# Nanobody interface design against UPF0250 protein CBB94_16490

Target, UPF0250 protein CBB94_16490 from Gammaproteobacteria: MRVNDGPKITFPCDYPIKVIGDGVVGLSDLVLNIASEYDDTLTADKLSERQSREGNYRSITIRFRATGEDQLALLFSALKKQDVIRMVL

Starting nanobody: QVQLQESGGGLVQPGGSLRLSCAASGLISSIYLMSWYRQAPGKERELVATTSHIDDITQYADSVKGRFTISRDNAKNTVSLQMNSLKPEDTAVYYCNLLDLLGDDMDDYWGQGTQVTVSS

Predicted starting complex, target first:
């Protein structure tokens, strides 16, 4: 992910990140553990979870404290390495 | 509502190939995932391959890597699964799945399934 050729994002900011993964137990804990390495203010109450209608997927939305484009890119890369994570938005 | 139509299943000998196809029609959002799942008798349904229409990232179950290839045709809202070097362990009903990601609700849609049988 990168911001280019548009209005610049002013950092630091609250940046909502949506993570789509398998509907498995522990997806939220996995996401929290990974994202906490990039945002030292992150706590479990900043994550919300939804299941898909048939329960095969879960969406985790993170209220992430973004401090720069490089930080966001590293987080997205770390999340996408996880086999159970299907998309990061 | 989204409707999914699978085709391409059948009986094939070990080492053979099949190509599955899934066509999506109806009210399809601008953000979605399409996947192939399979379920063998007495086993839980498992993910085989997934792709998103937003980027070219694809994912595969370890058991099919190197043998199966997922591809999509965004103009036709169609996803295909090329299955090569088929093994008896690949025998299952294969289901197409679409996860609609627009808005607050996540709606997942399933096709009826197509049988793939790999037998001597």
């Amino acid at each position: 992910m990168r911001v280019n050729d548009g209005p610049k994002i002013t950092f630091p900011c609250d940046y909502p990140i949506k993570v789509i993964g398998d509907g498995v137990v522990g997806l939220s804990d996995l996401v929290l553990n990974i994202a906490s390495e990039y945002d030292d203010t992150l706590t479990a109450d900043k994550l919300s979870e939804r299941q898909s209608r048939e329960g095969n997927y879960r969406s985790i939305t993170i209220r992430f404290r973004a401090t720069g484009e490089d930080q966001l890119a590293l987080l997205f890369s770390a999340l996408k390495k996880q086999d159970v994570i299907r998309m990061v938005l | 509502q989204v409707q999914l139509q699978e085709s391409g299943g059948g009986l094939v000998q070990p080492g053979g190939s099949l190509r599955l196809s899934c066509a999506a029609s109806g009210l399809i959002s601008s953000i979605y995932l399409m996947s192939w799942y399979r379920q063998a008798p007495g086993k839980e349904r498992e993910l085989v391959a997934t792709t998103s229409h937003i980027d070219d990232i694809t994912q595969y179950a370890d058991s099919v890597k190197g043998r199966f290839t997922i591809s999509r045709d965004n103009a036709k809202n169609t996803v295909s699964l090329q299955m090569n070097s088929l093994k008896p362990e690949d025998t299952a009903v294969y289901y197409c799945n679409l996860l609609d990601l627009l808005g607050d609700d996540m709606d997942d849609y399933w096709g009826q399934g197509t049988q793939v049988t790999v037998s001597s």

The site centers on the target's strands and the loop from S52 to N56. The binder's CDR3 runs along that loop and target Y57, while CDR1 and CDR2 face target K80 and I85 to M87. Residues are numbered sequentially along each chain, without an antibody numbering scheme.

All structures and binding effects here are computed, and none is measured. Each step makes substitutions in the current lead, the best binder so far.

## CDR3 and the target loop

In step 1, the L33M, M106Y, D108G variant is predicted to lose much of its affinity. It has no reliable pose. In the lead, L33 touches target R86 and M87, M106 lies against target R50 to S52, R58 and S59, and D108 hydrogen-bonds to the target loop. Glycine cannot make those side-chain bonds, though any of the substitutions could contribute.

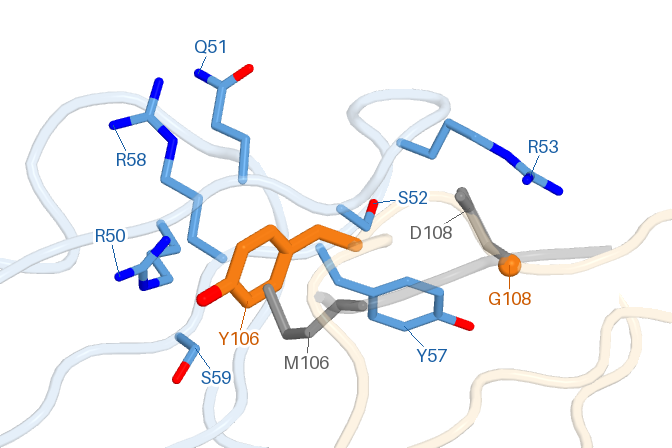
M106Y and D108G overlaid on the lead's pose near target R50 to R53 and Y57 to S59, with old side chains gray, new ones orange and target residues blue. Throughout, dashed lines are the polar contacts of just the one model drawn; the discussion ignores those that don't recur across predictions.

In step 2, N97D with M106R is computed to be strongly unfavorable for binding. No dependable pose emerges. N97 hydrogen-bonds to target Y57 in the lead, and aspartate adds a charge there. Arginine at 106 may be repelled by the target's nearby arginines.

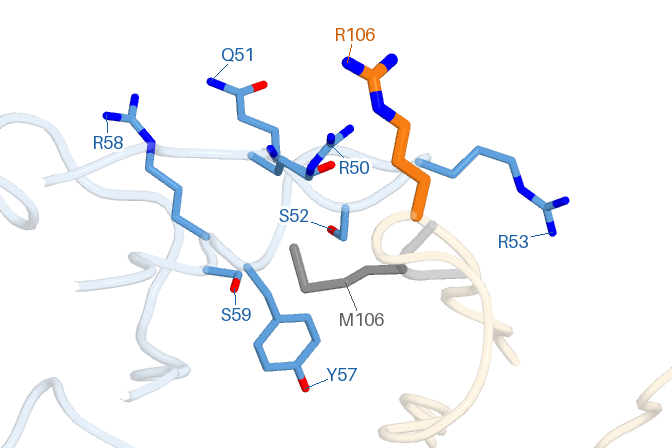
M106R overlaid on the lead's pose, with target R50 to R53 and Y57 to S59.

In step 3, the complex with D104T, D108N and Y109Q is expected to bind far less tightly than the current lead. Its geometry is uncertain. D104 and Y109 have little contact to lose, which casts suspicion on D108N: asparagine keeps the size of the loop-binding aspartate but drops its charge.

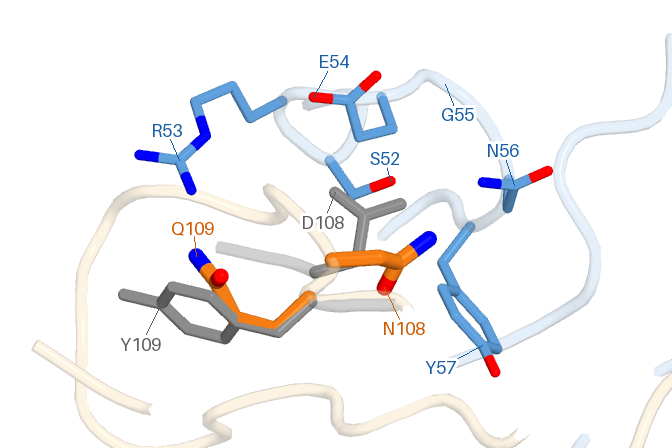
D108N and Y109Q overlaid on the lead's pose, with target S52 to Y57.

## CDR2 and the flanking contacts

In step 4, the Q59L, D104P variant loses a great deal of predicted affinity. It cannot be placed reliably. Leucine lacks the amide through which Q59 hydrogen-bonds to target R86 and the I85 backbone, and proline may distort CDR3.

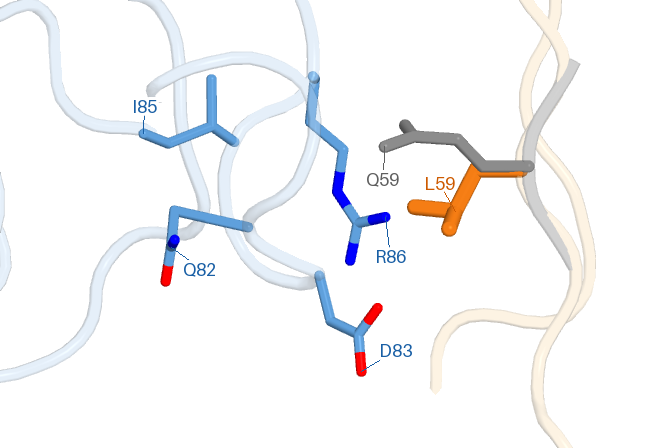
Q59L overlaid on the lead's pose, with target Q82, D83, I85 and R86.

In step 5, I54V is predicted to be favorable for binding, and the variant becomes the current lead. The smaller valine still rests on target M87, while binder D108 gains a hydrogen bond to the target N56 backbone. Trimming CDR2 may let the whole binder seat better.

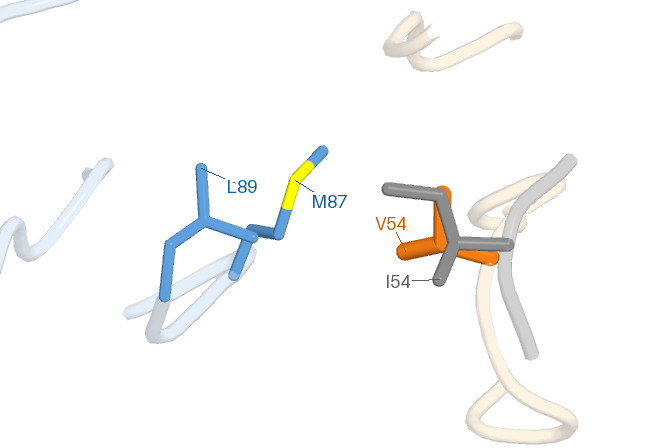
I54V with target M87 and L89.

In step 6, the modelled complex with Y32F and D105T binds about as tightly as the current lead, which stays. Either aromatic ring at 32 only grazes target M87. Threonine gives up the D105 salt bridge to target R50, suggesting that this bridge is dispensable.

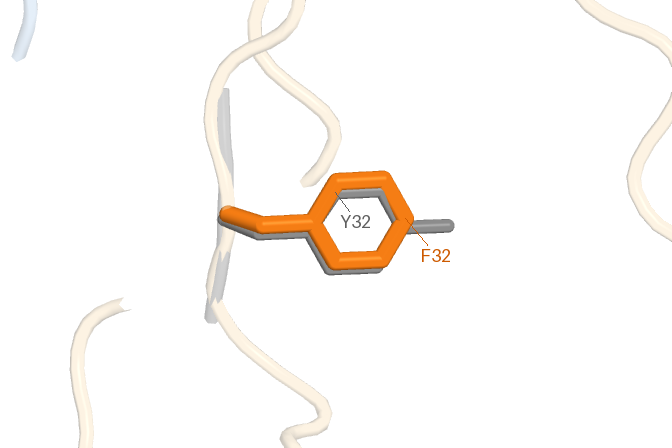
Y32F, with no target residue close enough to draw.

In step 7, the Q59I, G103L variant is predicted to lose affinity. Position 103 keeps its backbone hydrogen bond to target K18. Isoleucine still touches target R86 but loses the glutamine's bonds to it and to the I85 backbone, the likelier cause.

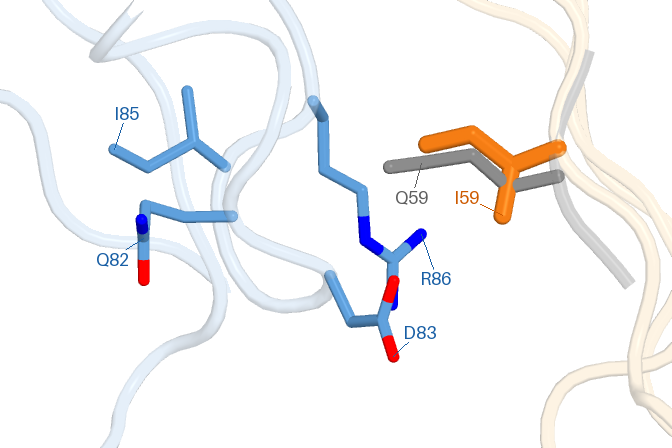
Q59I with target Q82, D83, I85 and R86.

In step 8, combining L33G, Q59I and D108E is highly unfavorable for predicted binding. No pose is trustworthy. Glycine removes the side chain that meets target R86 and M87, isoleucine again removes the amide, and glutamate may reach too far to match the loop's hydrogen bonds.

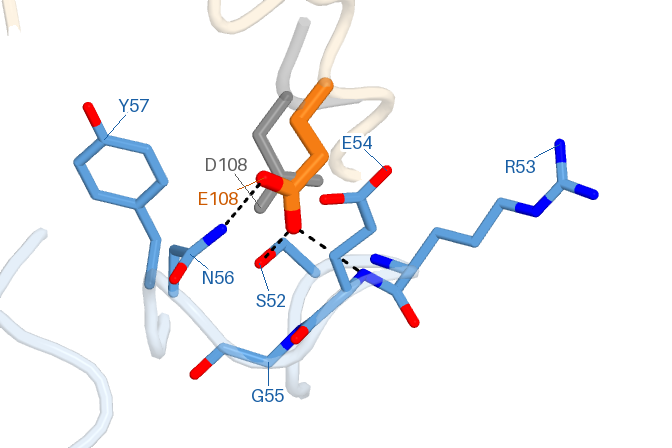
D108E with target S52 to Y57.

In step 9, the complex with Y32W and D104S is computed to bind less tightly than the current lead. Tryptophan remains marginal to target M87. Serine keeps the backbone hydrogen bond to target R50 but loses aspartate's packing and charge beside it, and binder I57 shifts from target K80 to M87.

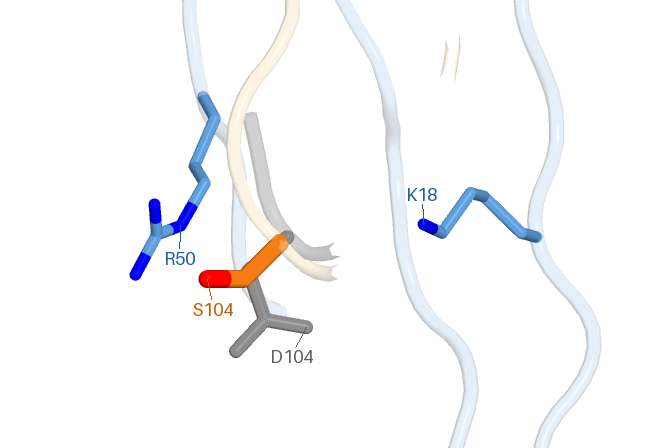
D104S with target K18 and R50.

## The surface around target Y57

In step 10, the L33F, I57D, N97E variant suffers a large predicted loss of affinity. Its placement is unresolved. Phenylalanine may crowd target R86 and M87, aspartate replaces a nonpolar contact with target K80, and glutamate puts a longer, charged group beside target Y57.

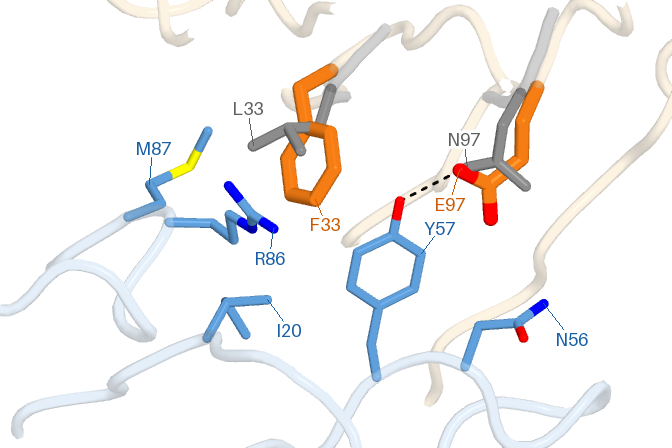
L33F and N97E with target I20, N56, Y57, R86 and M87.

In step 11, the set D55E, L99R and D107T is expected to be very unfavorable for binding. The model finds no convincing pose. D55 only brushes target K80 in the lead, but L99R puts a charge where leucine covers target Y57, and D107T removes the salt-bridge partner of target R53.

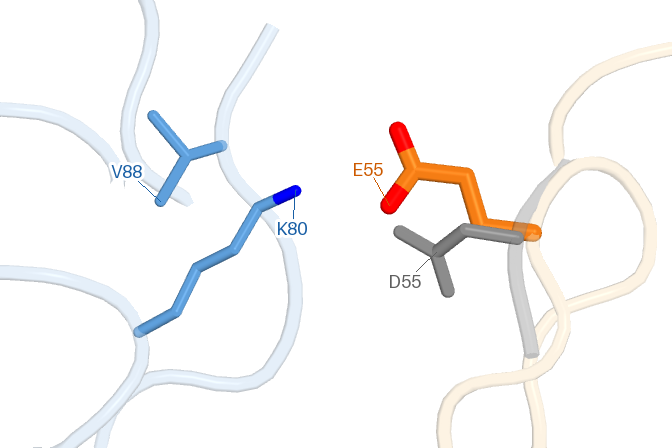
D55E overlaid on the lead's pose, with target K80 and V88.

In step 12, the predicted complex with I57Y, D108E and Y109Q is much weaker than the current lead. Its pose is doubtful. Tyrosine adds bulk near target K80, and Y109 has only a glancing contact with target R53 to lose. The longer acid at 108 is again a suspect.

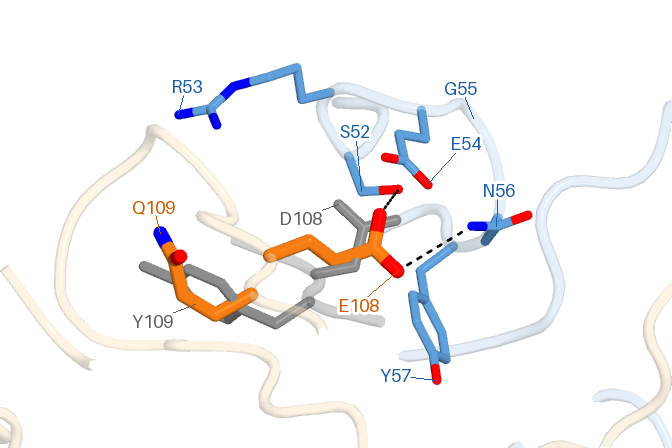
D108E and Y109Q with target S52 to Y57.

In step 13, the D55H, L99P, D104N variant is computed to lose affinity sharply. No clear binding mode remains. Acids near target K80 and R50 disappear, and proline may both bend CDR3 and uncover target Y57.

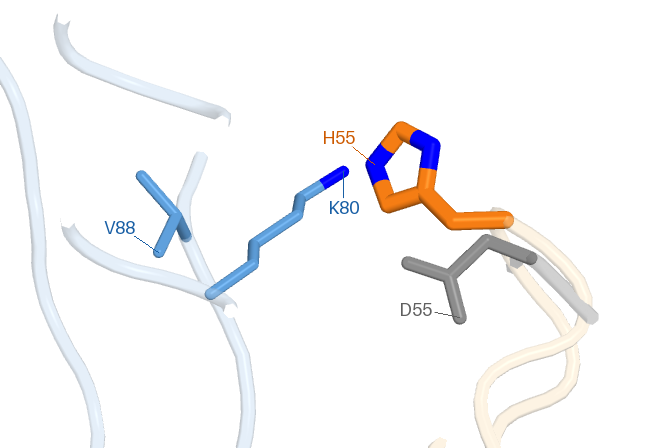
D55H overlaid on the lead's pose, with target K80 and V88.

In step 14, L99H with L101G and Y109A is predicted to be severely unfavorable for binding. Its contacts cannot be read reliably. The lead's L99 covers target Y57 and its L101 meets target I20 and M87, so losing both leucines plausibly strips away much of the hydrophobic contact.

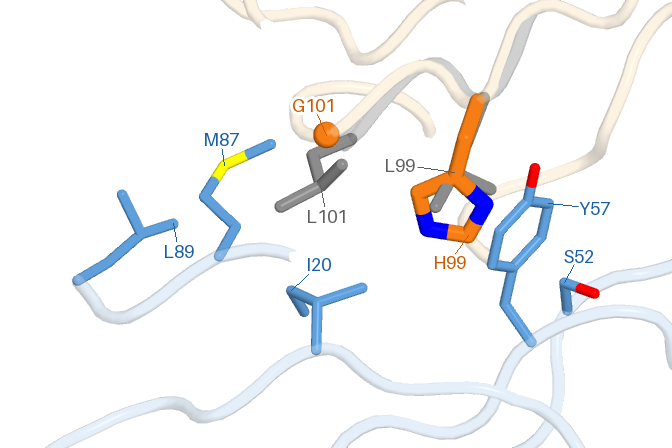
L101G and L99H overlaid on the lead's pose, with target I20, S52, Y57, M87 and L89.

## The target strands and the interface rim

In step 15, the complex with Y32N, S52N and M106L is predicted to bind more tightly than the current lead, and it takes over. Binder N52 packs against target M87 and hydrogen-bonds to the R86 backbone, where serine only grazed M87. N32 stays peripheral. L106 loses target I20 and Q51 but retains S52, R58, S59 and the backbone bond to R53. Binder D104 gains a salt bridge to target K18, while binder L33 leaves target M87. The new bonds may explain the gain, but no substitution is isolated.

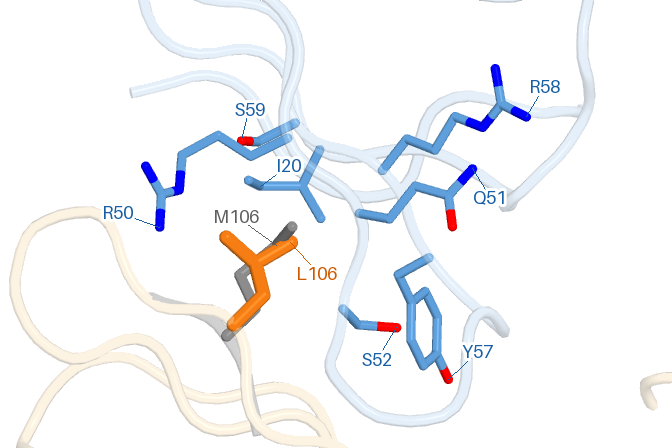
M106L with target I20, R50 to S52 and Y57 to S59.

In step 16, the L106Q, Y109W variant is expected to lose much of its affinity. It has no well-defined pose. Glutamine puts a polar group where leucine nestles against target S52, R58 and S59, and tryptophan enlarges a residue that only skims target R53.

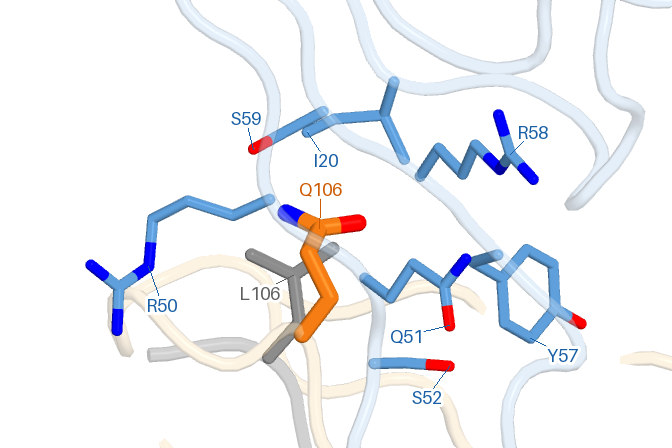
L106Q overlaid on the lead's pose, with target I20, R50 to S52 and Y57 to S59.

In step 17, I31V is roughly neutral for predicted binding and is not carried forward. Valine keeps the contact with target M87 and also touches L89, so either branched side chain appears to suit this nonpolar patch.

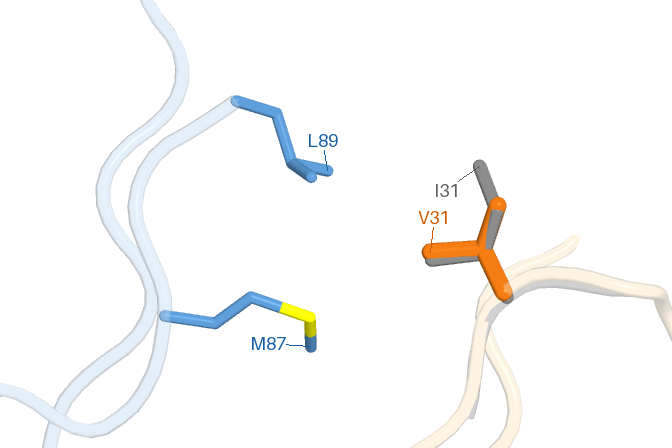
I31V with target M87 and L89.

In step 18, the modelled complex with L99I, L106K and D108Y binds far less tightly than the current lead. Its arrangement is uncertain. Isoleucine changes the shape presented to target Y57, lysine brings positive charge near target R58, and tyrosine replaces the loop-binding carboxylate with a large ring.

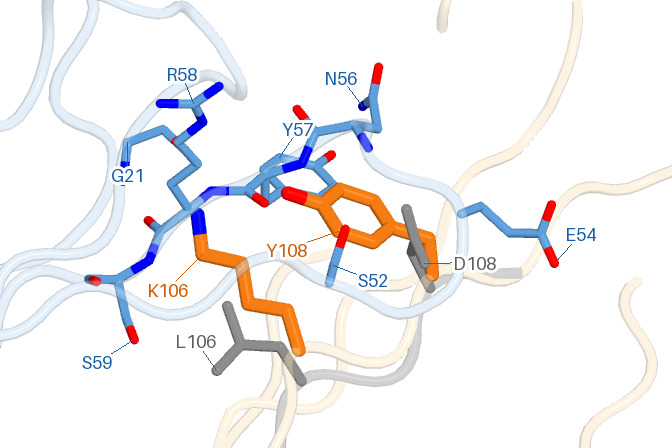
D108Y and L106K overlaid on the lead's pose, with target G21, S52, E54 and N56 to S59.

In step 19, the H53A, D105E variant is predicted to gain affinity and becomes the current lead. Binder position 53 has no stable target contact before or after. Glutamate loses the D105 salt bridge to target R50, and binder G103 loses its backbone bond to target K18. The contacts do not explain this gain.

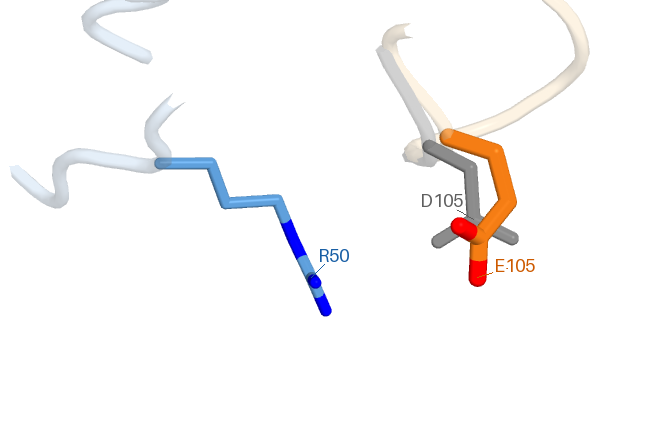
D105E with target R50.

## The resulting interface

The best design carries Y32N, S52N, H53A, I54V, D105E and M106L. It is predicted to bind far better than the starting nanobody, with moderate confidence in the interface.

Final sequence: QVQLQESGGGLVQPGGSLRLSCAASGLISSINLMSWYRQAPGKERELVATTNAVDDITQYADSVKGRFTISRDNAKNTVSLQMNSLKPEDTAVYYCNLLDLLGDELDDYWGQGTQVTVSS

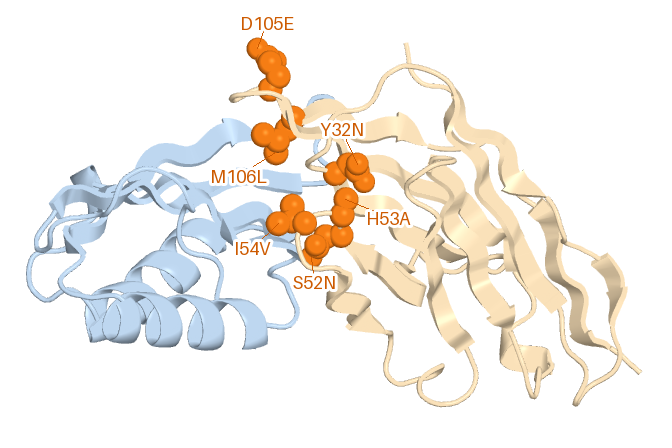
The final complex, with the target pale blue, the binder pale orange and side chains that differ from the start as orange spheres.

The predictions favor aspartate at binder position 108, hydrogen-bonded to the target loop, and a flexible or branched aliphatic residue at 106, leucine or methionine. Target Y57 is best met by binder Y37, N97 and L99, with L33 alongside. Near the target's C terminus, the models favor the amides of binder N52 and Q59 for hydrogen bonds to I85 and R86, and compact hydrophobic residues at binder 31 and 54 for the M87 and L89 patch. In the final model, binder D55 and D104 pair with target K80 and K18, whereas a salt bridge from binder 105 appears unnecessary.

The predictions argue against replacing binder D108, even with asparagine or glutamate, and against changing L33 or L99. They also disfavor acids at 97, nonpolar residues at 59, and basic, polar or aromatic residues at 106. These cautions all come from combined substitutions, so each position's individual weight remains an inference.